A tyrosine on a helix, with leucines and methionines nearby, is the landmark of this site on the YlbF regulator (YheA/YmcA/DUF963 family) from Halanaerobium. The binder is an antibody Fv. All structures here are computed, and each change in binding is a model's prediction rather than a measurement.

Target: MATVMEYAEDLAEAIVDSQEFQDLREKEEKMVEDEDAKTMLDELNAKYQQAQMMQQNGQQMSDEQKQELQVMEQKMKQNDKIAEFYEAQNHFNQLMNSVNQVITQKLQGQEEDAE

Starting Fv: VH: QVQLVQSGAEVKKPGSSVKVSCKASGGFEFMYEYGWVRQAPGQGLEWVGSVDLFFDTPNYARKFQGRVTITADKSSNIAYMELTSLRFEDTAVYYCARFRDPFIRSLLPGLSDGNDVWGQGTTVTVSS VL: QSALTQPPSASGSPGQSVTISCTGTYNDPGLFDSVSWYQQHAGKVPKLMIFENSKRPSGVPDRFSGSKSGNTASLTVSGLQAEDEADYYCSSEDGGTNTRVFGGGTKLTVL

The predicted pose of the binder on its target:
Amino acid sequence: MATVMEYAEDLAEAIVDSQEFQDLREKEEKMVEDEDAKTMLDELNAKYQQAQMMQQNGQQMSDEQKQELQVMEQKMKQNDKIAEFYEAQNHFNQLMNSVNQVITQKLQGQEEDAE
Amino acid sequence: QVQLVQSGAEVKKPGSSVKVSCKASGGFEFMYEYGWVRQAPGQGLEWVGSVDLFFDTPNYARKFQGRVTITADKSSNIAYMELTSLRFEDTAVYYCARFRDPFIRSLLPGLSDGNDVWGQGTTVTVSS
Amino acid sequence: QSALTQPPSASGSPGQSVTISCTGTYNDPGLFDSVSWYQQHAGKVPKLMIFENSKRPSGVPDRFSGSKSGNTASLTVSGLQAEDEADYYCSSEDGGTNTRVFGGGTKLTVL
Repeated sequence: MATVMEYAEDLAEAIVDSQEFQDLREKEEKMVEDEDAKTMLDELNAKYQQAQMMQQNGQQMSDEQKQELQVMEQKMKQNDKIAEFYEAQNHFNQLMNSVNQVITQKLQGQEEDAE
Repeated sequence: QVQLVQSGAEVKKPGSSVKVSCKASGGFEFMYEYGWVRQAPGQGLEWVGSVDLFFDTPNYARKFQGRVTITADKSSNIAYMELTSLRFEDTAVYYCARFRDPFIRSLLPGLSDGNDVWGQGTTVTVSS
Repeated sequence: QSALTQPPSASGSPGQSVTISCTGTYNDPGLFDSVSWYQQHAGKVPKLMIFENSKRPSGVPDRFSGSKSGNTASLTVSGLQAEDEADYYCSSEDGGTNTRVFGGGTKLTVL
């Protein structure tokens, strides 16, 4: 009979081999290599850092600056590579939640029996 | 600039449901999630769940999975939490709050998480 | 399964320093890399005191400081004042499940 750790290694291999994990890795690579996505993320990060520095100096973004930021955020939302990576992450998180649920339900069943 | 204003106190019987609302008076912000944290009398803070406005994805604490539904109406800027099959231990103050989206945090670390925005809380009492 | 462990209480005299710990059960990427600290006075909404491990929101005194080393985050309150008496909670994201978790809370008493 395999030990707990031997079963854990088998589970880890199954997770790595899953369609959800492979899809996550593929979509991440495609997003990282996409120049449009990289440019949008770099520009958004710079704008957020600028806003943070303005706030530290007691300043607020103008209405024009807020509008520009909203346009950049909307462009990010419309980028297919970013959206596909997010969806792949959600599918993988659903898999991991299901695995954790199986374990948690088994442990709770033992506690209820031991009452 | 943004304020979260919640609906009023509720008294409910066991087995019933409650739906609490949370209006973002300055409007929703797409790069954040809007979530719910509860606090039972004399107890600590407990995360219930959230909804992501960027991709419209809800996330729930495992303890509440199957009993909670969190939604957001972007046209009215109101988020909702509905909790069903109420029990006595669901008696708590329910806060709505804004949090930086975990996915967005990894991609956009420049987005600050220091802008503290919480609603005033909604007391839900479950009694027979 | 994942939990943030805090001591249930802490105390100090006016002018002293007190450190409150917050220990995570997992050392997973995305869990515990961005710790927040909240202050809650009785009957009030929580107030953010520290975010991103060590940063202070505008308006929070610099006698509140945060740090993180490995699986443990710390909130240090120096120059204790009577108004610092409150409950303090740490919080972090669980990146493996896209959820959030709060510590059990620490009641800080100023003697």

Binder residues carry HC or LC and are numbered sequentially along each chain; unprefixed residues are the target's. Each step mutates the reference, meaning the best design so far.

For the first step, HC p.Leu111Ile + p.Ser112Thr, predicted affinity shows no real departure from the reference. The isoleucine rests on Tyr48 as the leucine did, and the threonine hydrogen-bonds to Gln52, where the serine only packed. These conservative swaps are tolerated but not kept.

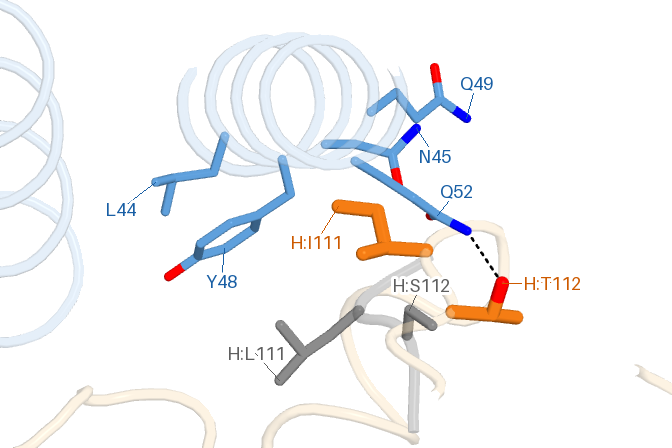
HC p.Leu111Ile + p.Ser112Thr near Tyr48 and Gln52, with old side chains gray, new ones orange and target residues blue. Only one of the repeated predictions is pictured each time, with dashes for its possible hydrogen bonds; the discussion ignores those that don't recur across predictions.

Following HC p.Phe54Arg, predicted binding is sharply reduced. The phenylalanine lay against Met76 and Lys77, and the variant cannot be placed with confidence. Arginine probably suits neither the greasy methionine nor the lysine's positive charge.

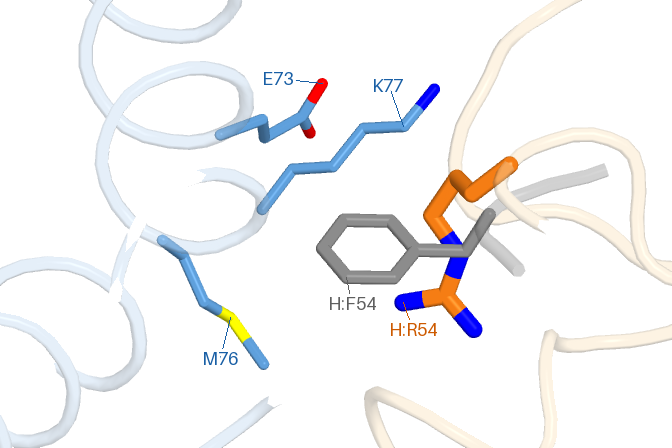
HC p.Phe54Arg laid onto the earlier pose, with Glu73, Met76 and Lys77.

When it comes to LC p.Gly95Ser + p.Gly96Phe, modelled binding gets better, and this becomes the reference. The serine only grazes Asn93, like the glycine before it, but the phenylalanine turns marginal contact into packing on Asn93 and Met96. LC Tyr26 also reaches Leu107, and LC Asn27 bonds to Thr104. The added ring is the likelier contributor, though the mutations are not tested apart.

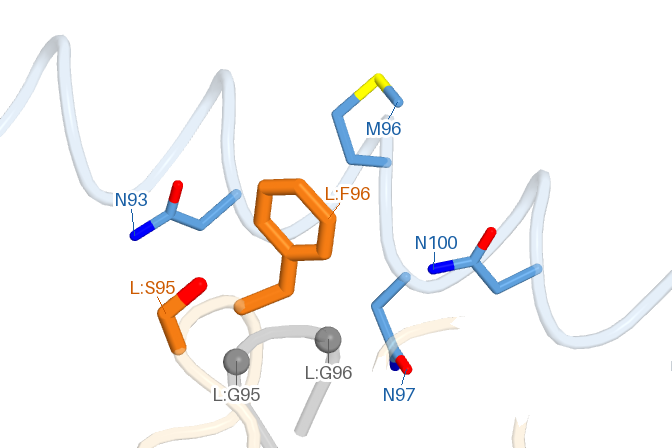
LC p.Gly95Ser + p.Gly96Phe with Asn93, Met96, Asn97 and Asn100.

Introducing HC p.Leu107Arg + LC p.Tyr26Ser greatly lowers predicted affinity, leaving no reliable pose. HC Leu107 sat among Met31, Leu41 and Phe85, a nonpolar cluster where a charge should be costly. LC Tyr26 also gives up the ring it laid on the target's Leu107, so either change could be responsible.

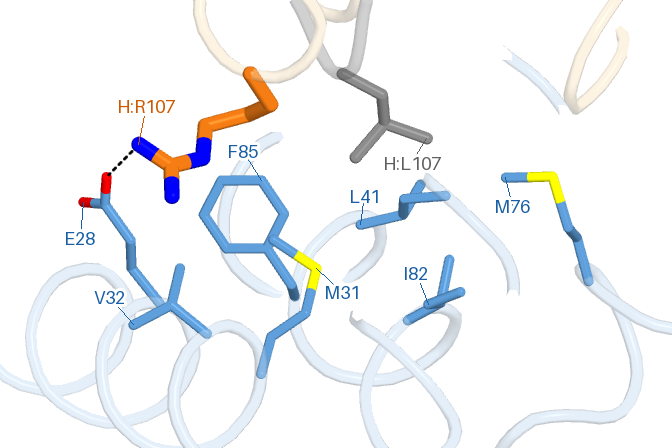
HC p.Leu107Arg with Met31, Leu41, Ile82 and Phe85.

For HC p.Leu108Val, the affinity prediction is an improvement, and the reference moves on. Valine keeps the leucine's contacts with Leu44, Asn45 and Tyr48 but no longer reaches Leu41. Meanwhile HC Phe30 settles on Leu44 and Leu69, and HC Phe54 on Glu73. The shorter side chain in CDR-H3 may let the neighbouring loops seat more closely.

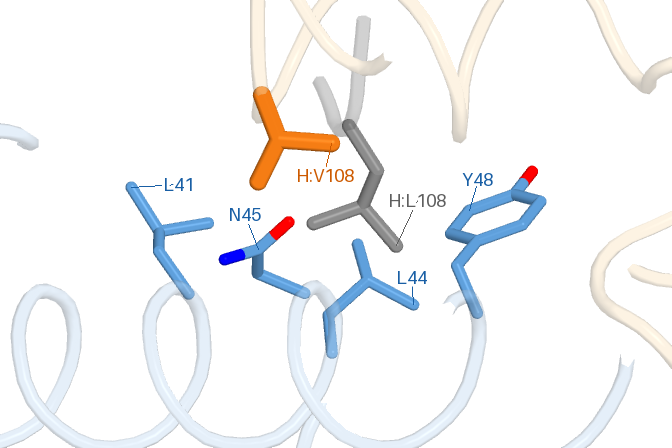
HC p.Leu108Val with Leu41, Leu44, Asn45 and Tyr48.

After HC p.Phe55Tyr + LC p.Tyr26Thr, computed binding is reduced. The HC ring still packs on Tyr86, but the threonine loses the hold LC Tyr26 had on Leu107. The pose shifts, gaining some contacts while giving up HC Phe30 on Leu69 and the bond from HC Ser106 to Gln89. Either mutation could drive that shift.

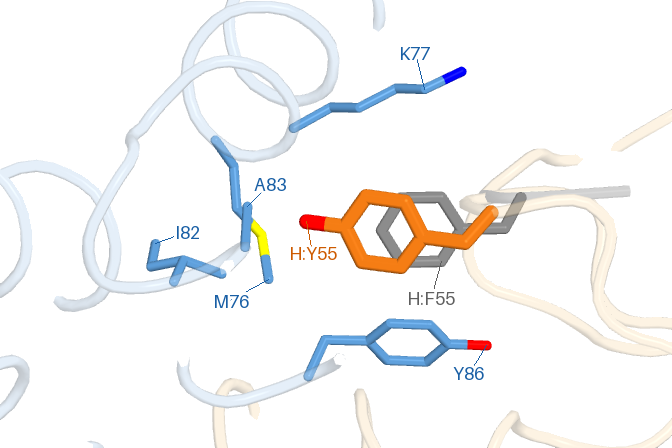
HC p.Phe55Tyr with Ile82, Ala83 and Tyr86.

With HC p.Tyr32Glu + p.Val117Tyr, predicted binding gets much worse. HC Tyr32 only brushed Tyr48, and the glutamate makes no lasting contact. The new tyrosine bonds to Gln55, which the valine never reached, while HC Phe30 leaves Leu44. That seems too little to explain the drop; perhaps HC Tyr32 supports the loops from within.

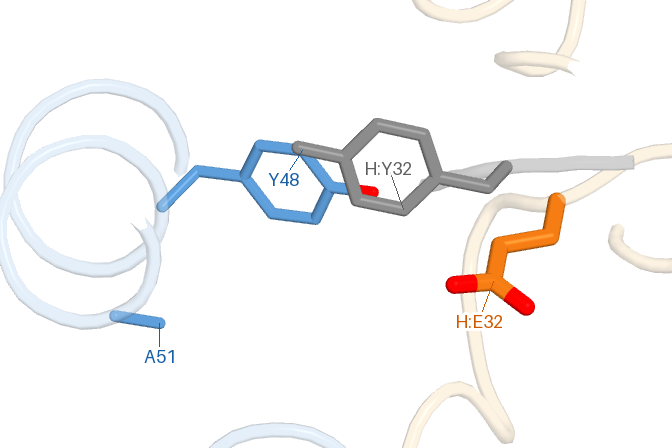
HC p.Tyr32Glu with Tyr48 and Ala51.

Introducing HC p.Glu29Asp + p.Met31Tyr raises expected affinity, and both are carried forward. The acid remains peripheral, skimming Leu69 instead of Met61. The tyrosine keeps the methionine's packing on Leu44 and Tyr48, adds Leu69, and hydrogen-bonds to the backbone of Leu44 and Tyr48. HC Leu107 also regains a backbone bond to Asn45. A ring with a polar tip plausibly serves both the side chains and the main chain of this helix, although the aspartate may contribute.

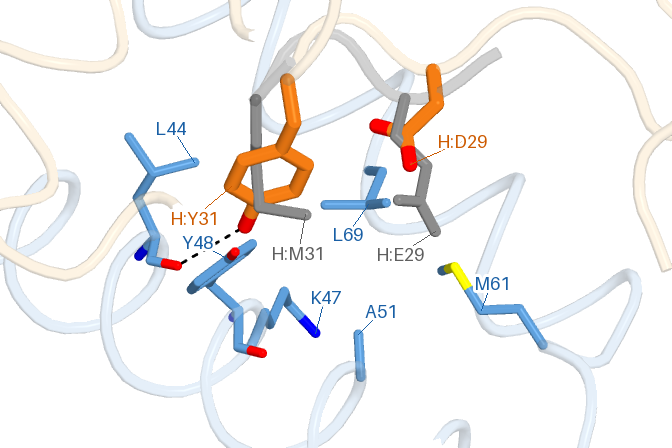
HC p.Glu29Asp + p.Met31Tyr with Leu44, Tyr48, Met61 and Leu69.

For HC p.Ser106Trp + LC p.Pro29Asn, predicted affinity declines steeply, with no dependable placement. The serine bonded to Gln89, and the proline lay at the fringe by Asn100 and Thr104. Tryptophan may be unable to replace that small polar contact, and removing proline may loosen CDR-L1.

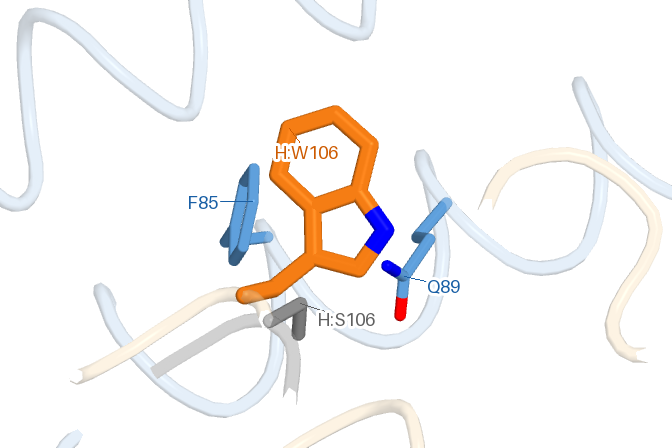
HC p.Ser106Trp with Phe85 and Gln89.

Following LC p.Pro29His + p.Gly30Gln, modelled binding is greatly reduced. The histidine loses the proline's faint contacts, and the glutamine just reaches Asn100, where glycine touched nothing. The contacts hardly account for this. Proline and glycine have unusual backbone preferences, so loop shape is a reasonable suspect.

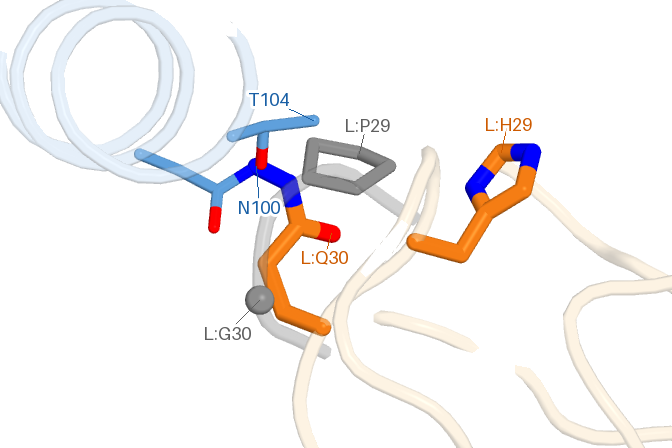
LC p.Pro29His + p.Gly30Gln with Asn100 and Thr104.

As for HC p.Gly110Met + LC p.Gly30His, computed binding gets far worse. The methionine loses the glycine's slight touch on Tyr48, and the histidine merely skirts Asn100. Backbone bonds from HC Leu107 to Asn45 and HC Ser112 to Tyr48 disappear, as does LC Phe96 packing on Asn93. One or both glycines may permit a turn that larger residues distort.

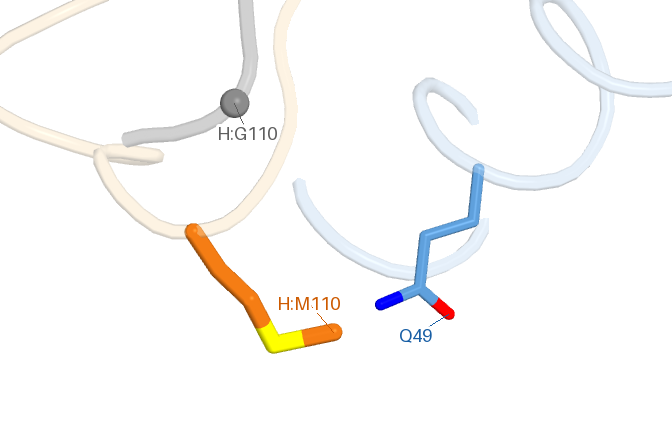
HC p.Gly110Met with Gln49.

Introducing HC p.Phe103Leu + p.Ser112Phe lowers predicted affinity severely, and the pose becomes uncertain. HC Phe103 lay against Ile82, Phe85 and Tyr86, an aromatic-rich patch that leucine may cover poorly. The other mutation puts a bulky ring where serine made a backbone bond to Tyr48. Their effects cannot be separated.

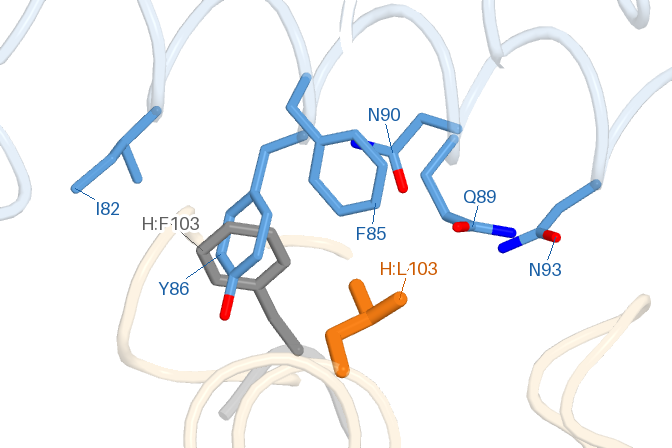
HC p.Phe103Leu with Ile82, Phe85, Tyr86 and Gln89.

For HC p.Pro109Asn + LC p.Tyr26Glu, the affinity prediction is a large decline, without a convincing complex. The proline scarcely met Asn45 but may brace CDR-H3. LC Tyr26 packed along Leu107, Gln108 and Glu111, so a glutamate there would lose the ring and approach a like charge.

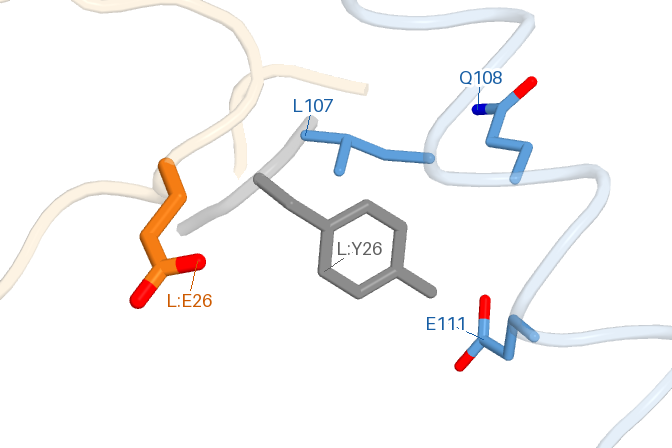
LC p.Tyr26Glu laid onto the earlier pose, with Leu107, Gln108 and Glu111.

After HC p.Leu107Ser + LC p.Tyr26Gln, predicted binding is heavily reduced, and no trustworthy pose emerges. Serine is too short to replace the leucine against Met31, Leu41, Leu44 and Phe85, and glutamine lacks the tyrosine's flat face. As with arginine, a need for a hydrophobe at HC position 107 fits, but the LC change confounds it.

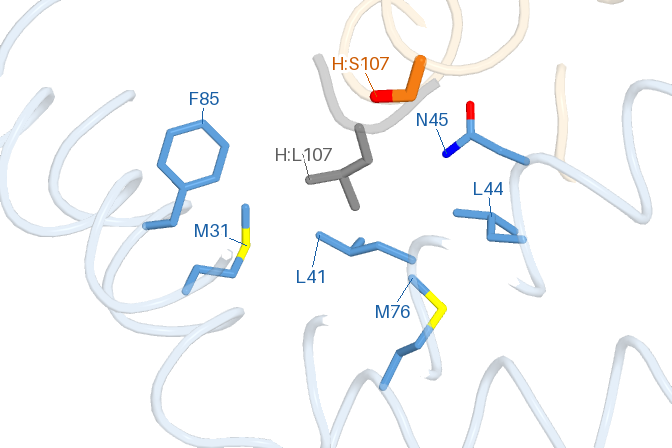
HC p.Leu107Ser laid onto the earlier pose, with Met31, Leu41, Leu44 and Phe85.

When it comes to HC p.Ser106Leu + LC p.Gly30His, modelled binding gets much worse. Leucine packs on Gln89 but cannot make the serine's hydrogen bond. The histidine, like the glycine, finds no steady partner, and LC Phe96 again leaves Asn93. The lost bond, a disturbed CDR-L1, or both could be the cause.

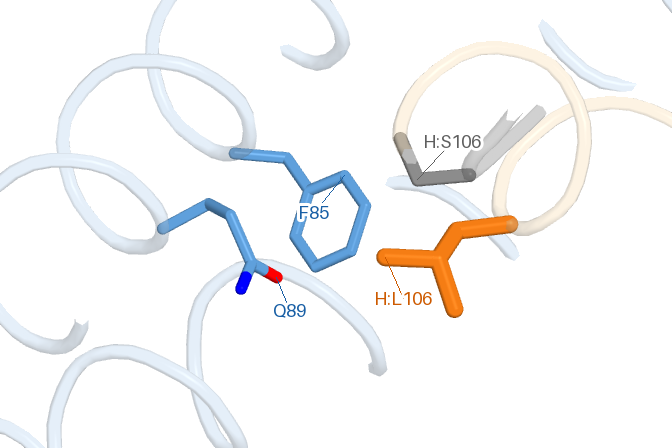
HC p.Ser106Leu with Phe85 and Gln89.

Introducing HC p.Ser112Asp greatly lowers expected affinity. The serine's backbone bond to Tyr48 gives way to glancing contact with Tyr48 and Gln52. HC Asp113 picks up a bond to Tyr48, but HC Val108 leaves that ring, HC Leu107 loses its bond to Asn45, and HC Tyr31 leaves Leu69. Since threonine was tolerated earlier, the position appears to prefer something small and uncharged.

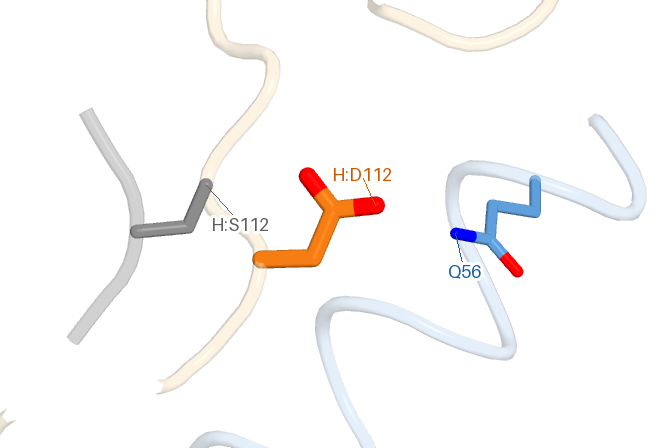
HC p.Ser112Asp with Gln56.

For HC p.Asp52Glu + p.Phe54Leu, predicted affinity improves on the reference, and both are kept. The glutamate just reaches Tyr86, where aspartate had no stable contact. Leucine retains the phenylalanine's packing on Glu73, Met76 and Lys77, though not its backbone bond to Lys77. HC Phe30 gains Met72, and HC Phe103 gains Gln89. Taken with the arginine result, this suggests HC position 54 needs nonpolar character rather than a ring, though the gain belongs to the pair.

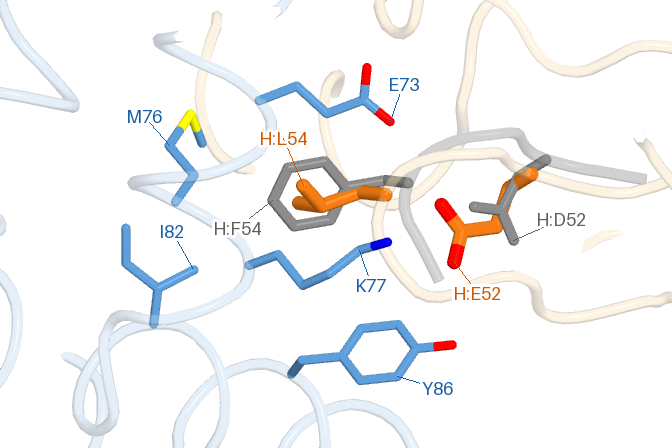
HC p.Asp52Glu + p.Phe54Leu with Glu73, Met76, Lys77 and Tyr86.

That design is the best of the run, with a confidently modelled interface and far better predicted binding than the start. It carries HC p.Glu29Asp + p.Met31Tyr + p.Asp52Glu + p.Phe54Leu + p.Leu108Val and LC p.Gly95Ser + p.Gly96Phe.

Final Fv: VH: QVQLVQSGAEVKKPGSSVKVSCKASGGFDFYYEYGWVRQAPGQGLEWVGSVELLFDTPNYARKFQGRVTITADKSSNIAYMELTSLRFEDTAVYYCARFRDPFIRSLVPGLSDGNDVWGQGTTVTVSS VL: QSALTQPPSASGSPGQSVTISCTGTYNDPGLFDSVSWYQQHAGKVPKLMIFENSKRPSGVPDRFSGSKSGNTASLTVSGLQAEDEADYYCSSEDSFTNTRVFGGGTKLTVL

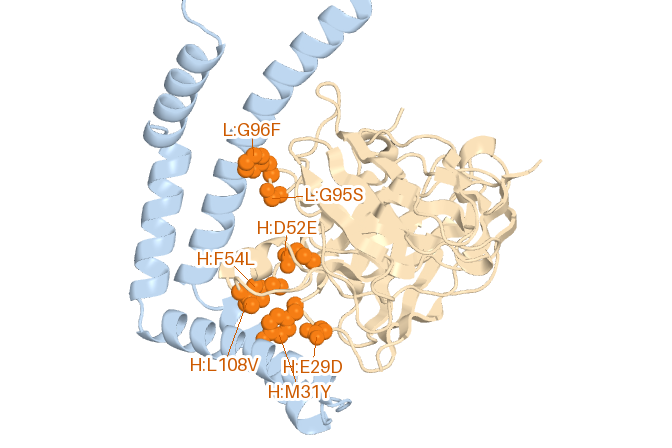
The final complex, target pale blue and binder pale orange, with side chains that differ from the start as orange spheres.

On this target, the predictions favor nonpolar side chains fitted to the helical faces. In CDR-H3, that means HC Leu107 against Met31, Leu41 and Phe85, HC Phe103 against Ile82, Phe85 and Tyr86, and a compact HC Val108 beside Leu44 and Tyr48. HC Tyr31 adds packing and backbone bonds on the Tyr48 helix, while HC Phe30 and HC Leu54 cover Met76 and its neighbours. Aromatic LC Phe96 and LC Tyr26 extend the interface to Met96 and Leu107.

Around this core, the predictions favor small, neutral hydroxyl residues at HC positions 106 and 112, facing Gln89 and Tyr48. The clearest things to avoid are arginine at HC position 54 and aspartate at HC position 112. Less certainly, because the evidence comes from paired mutations, avoid polar replacements for HC Leu107, and leave HC Tyr32, HC Pro109, HC Gly110, LC Pro29 and LC Gly30 alone: they make little contact but may hold the loops in shape.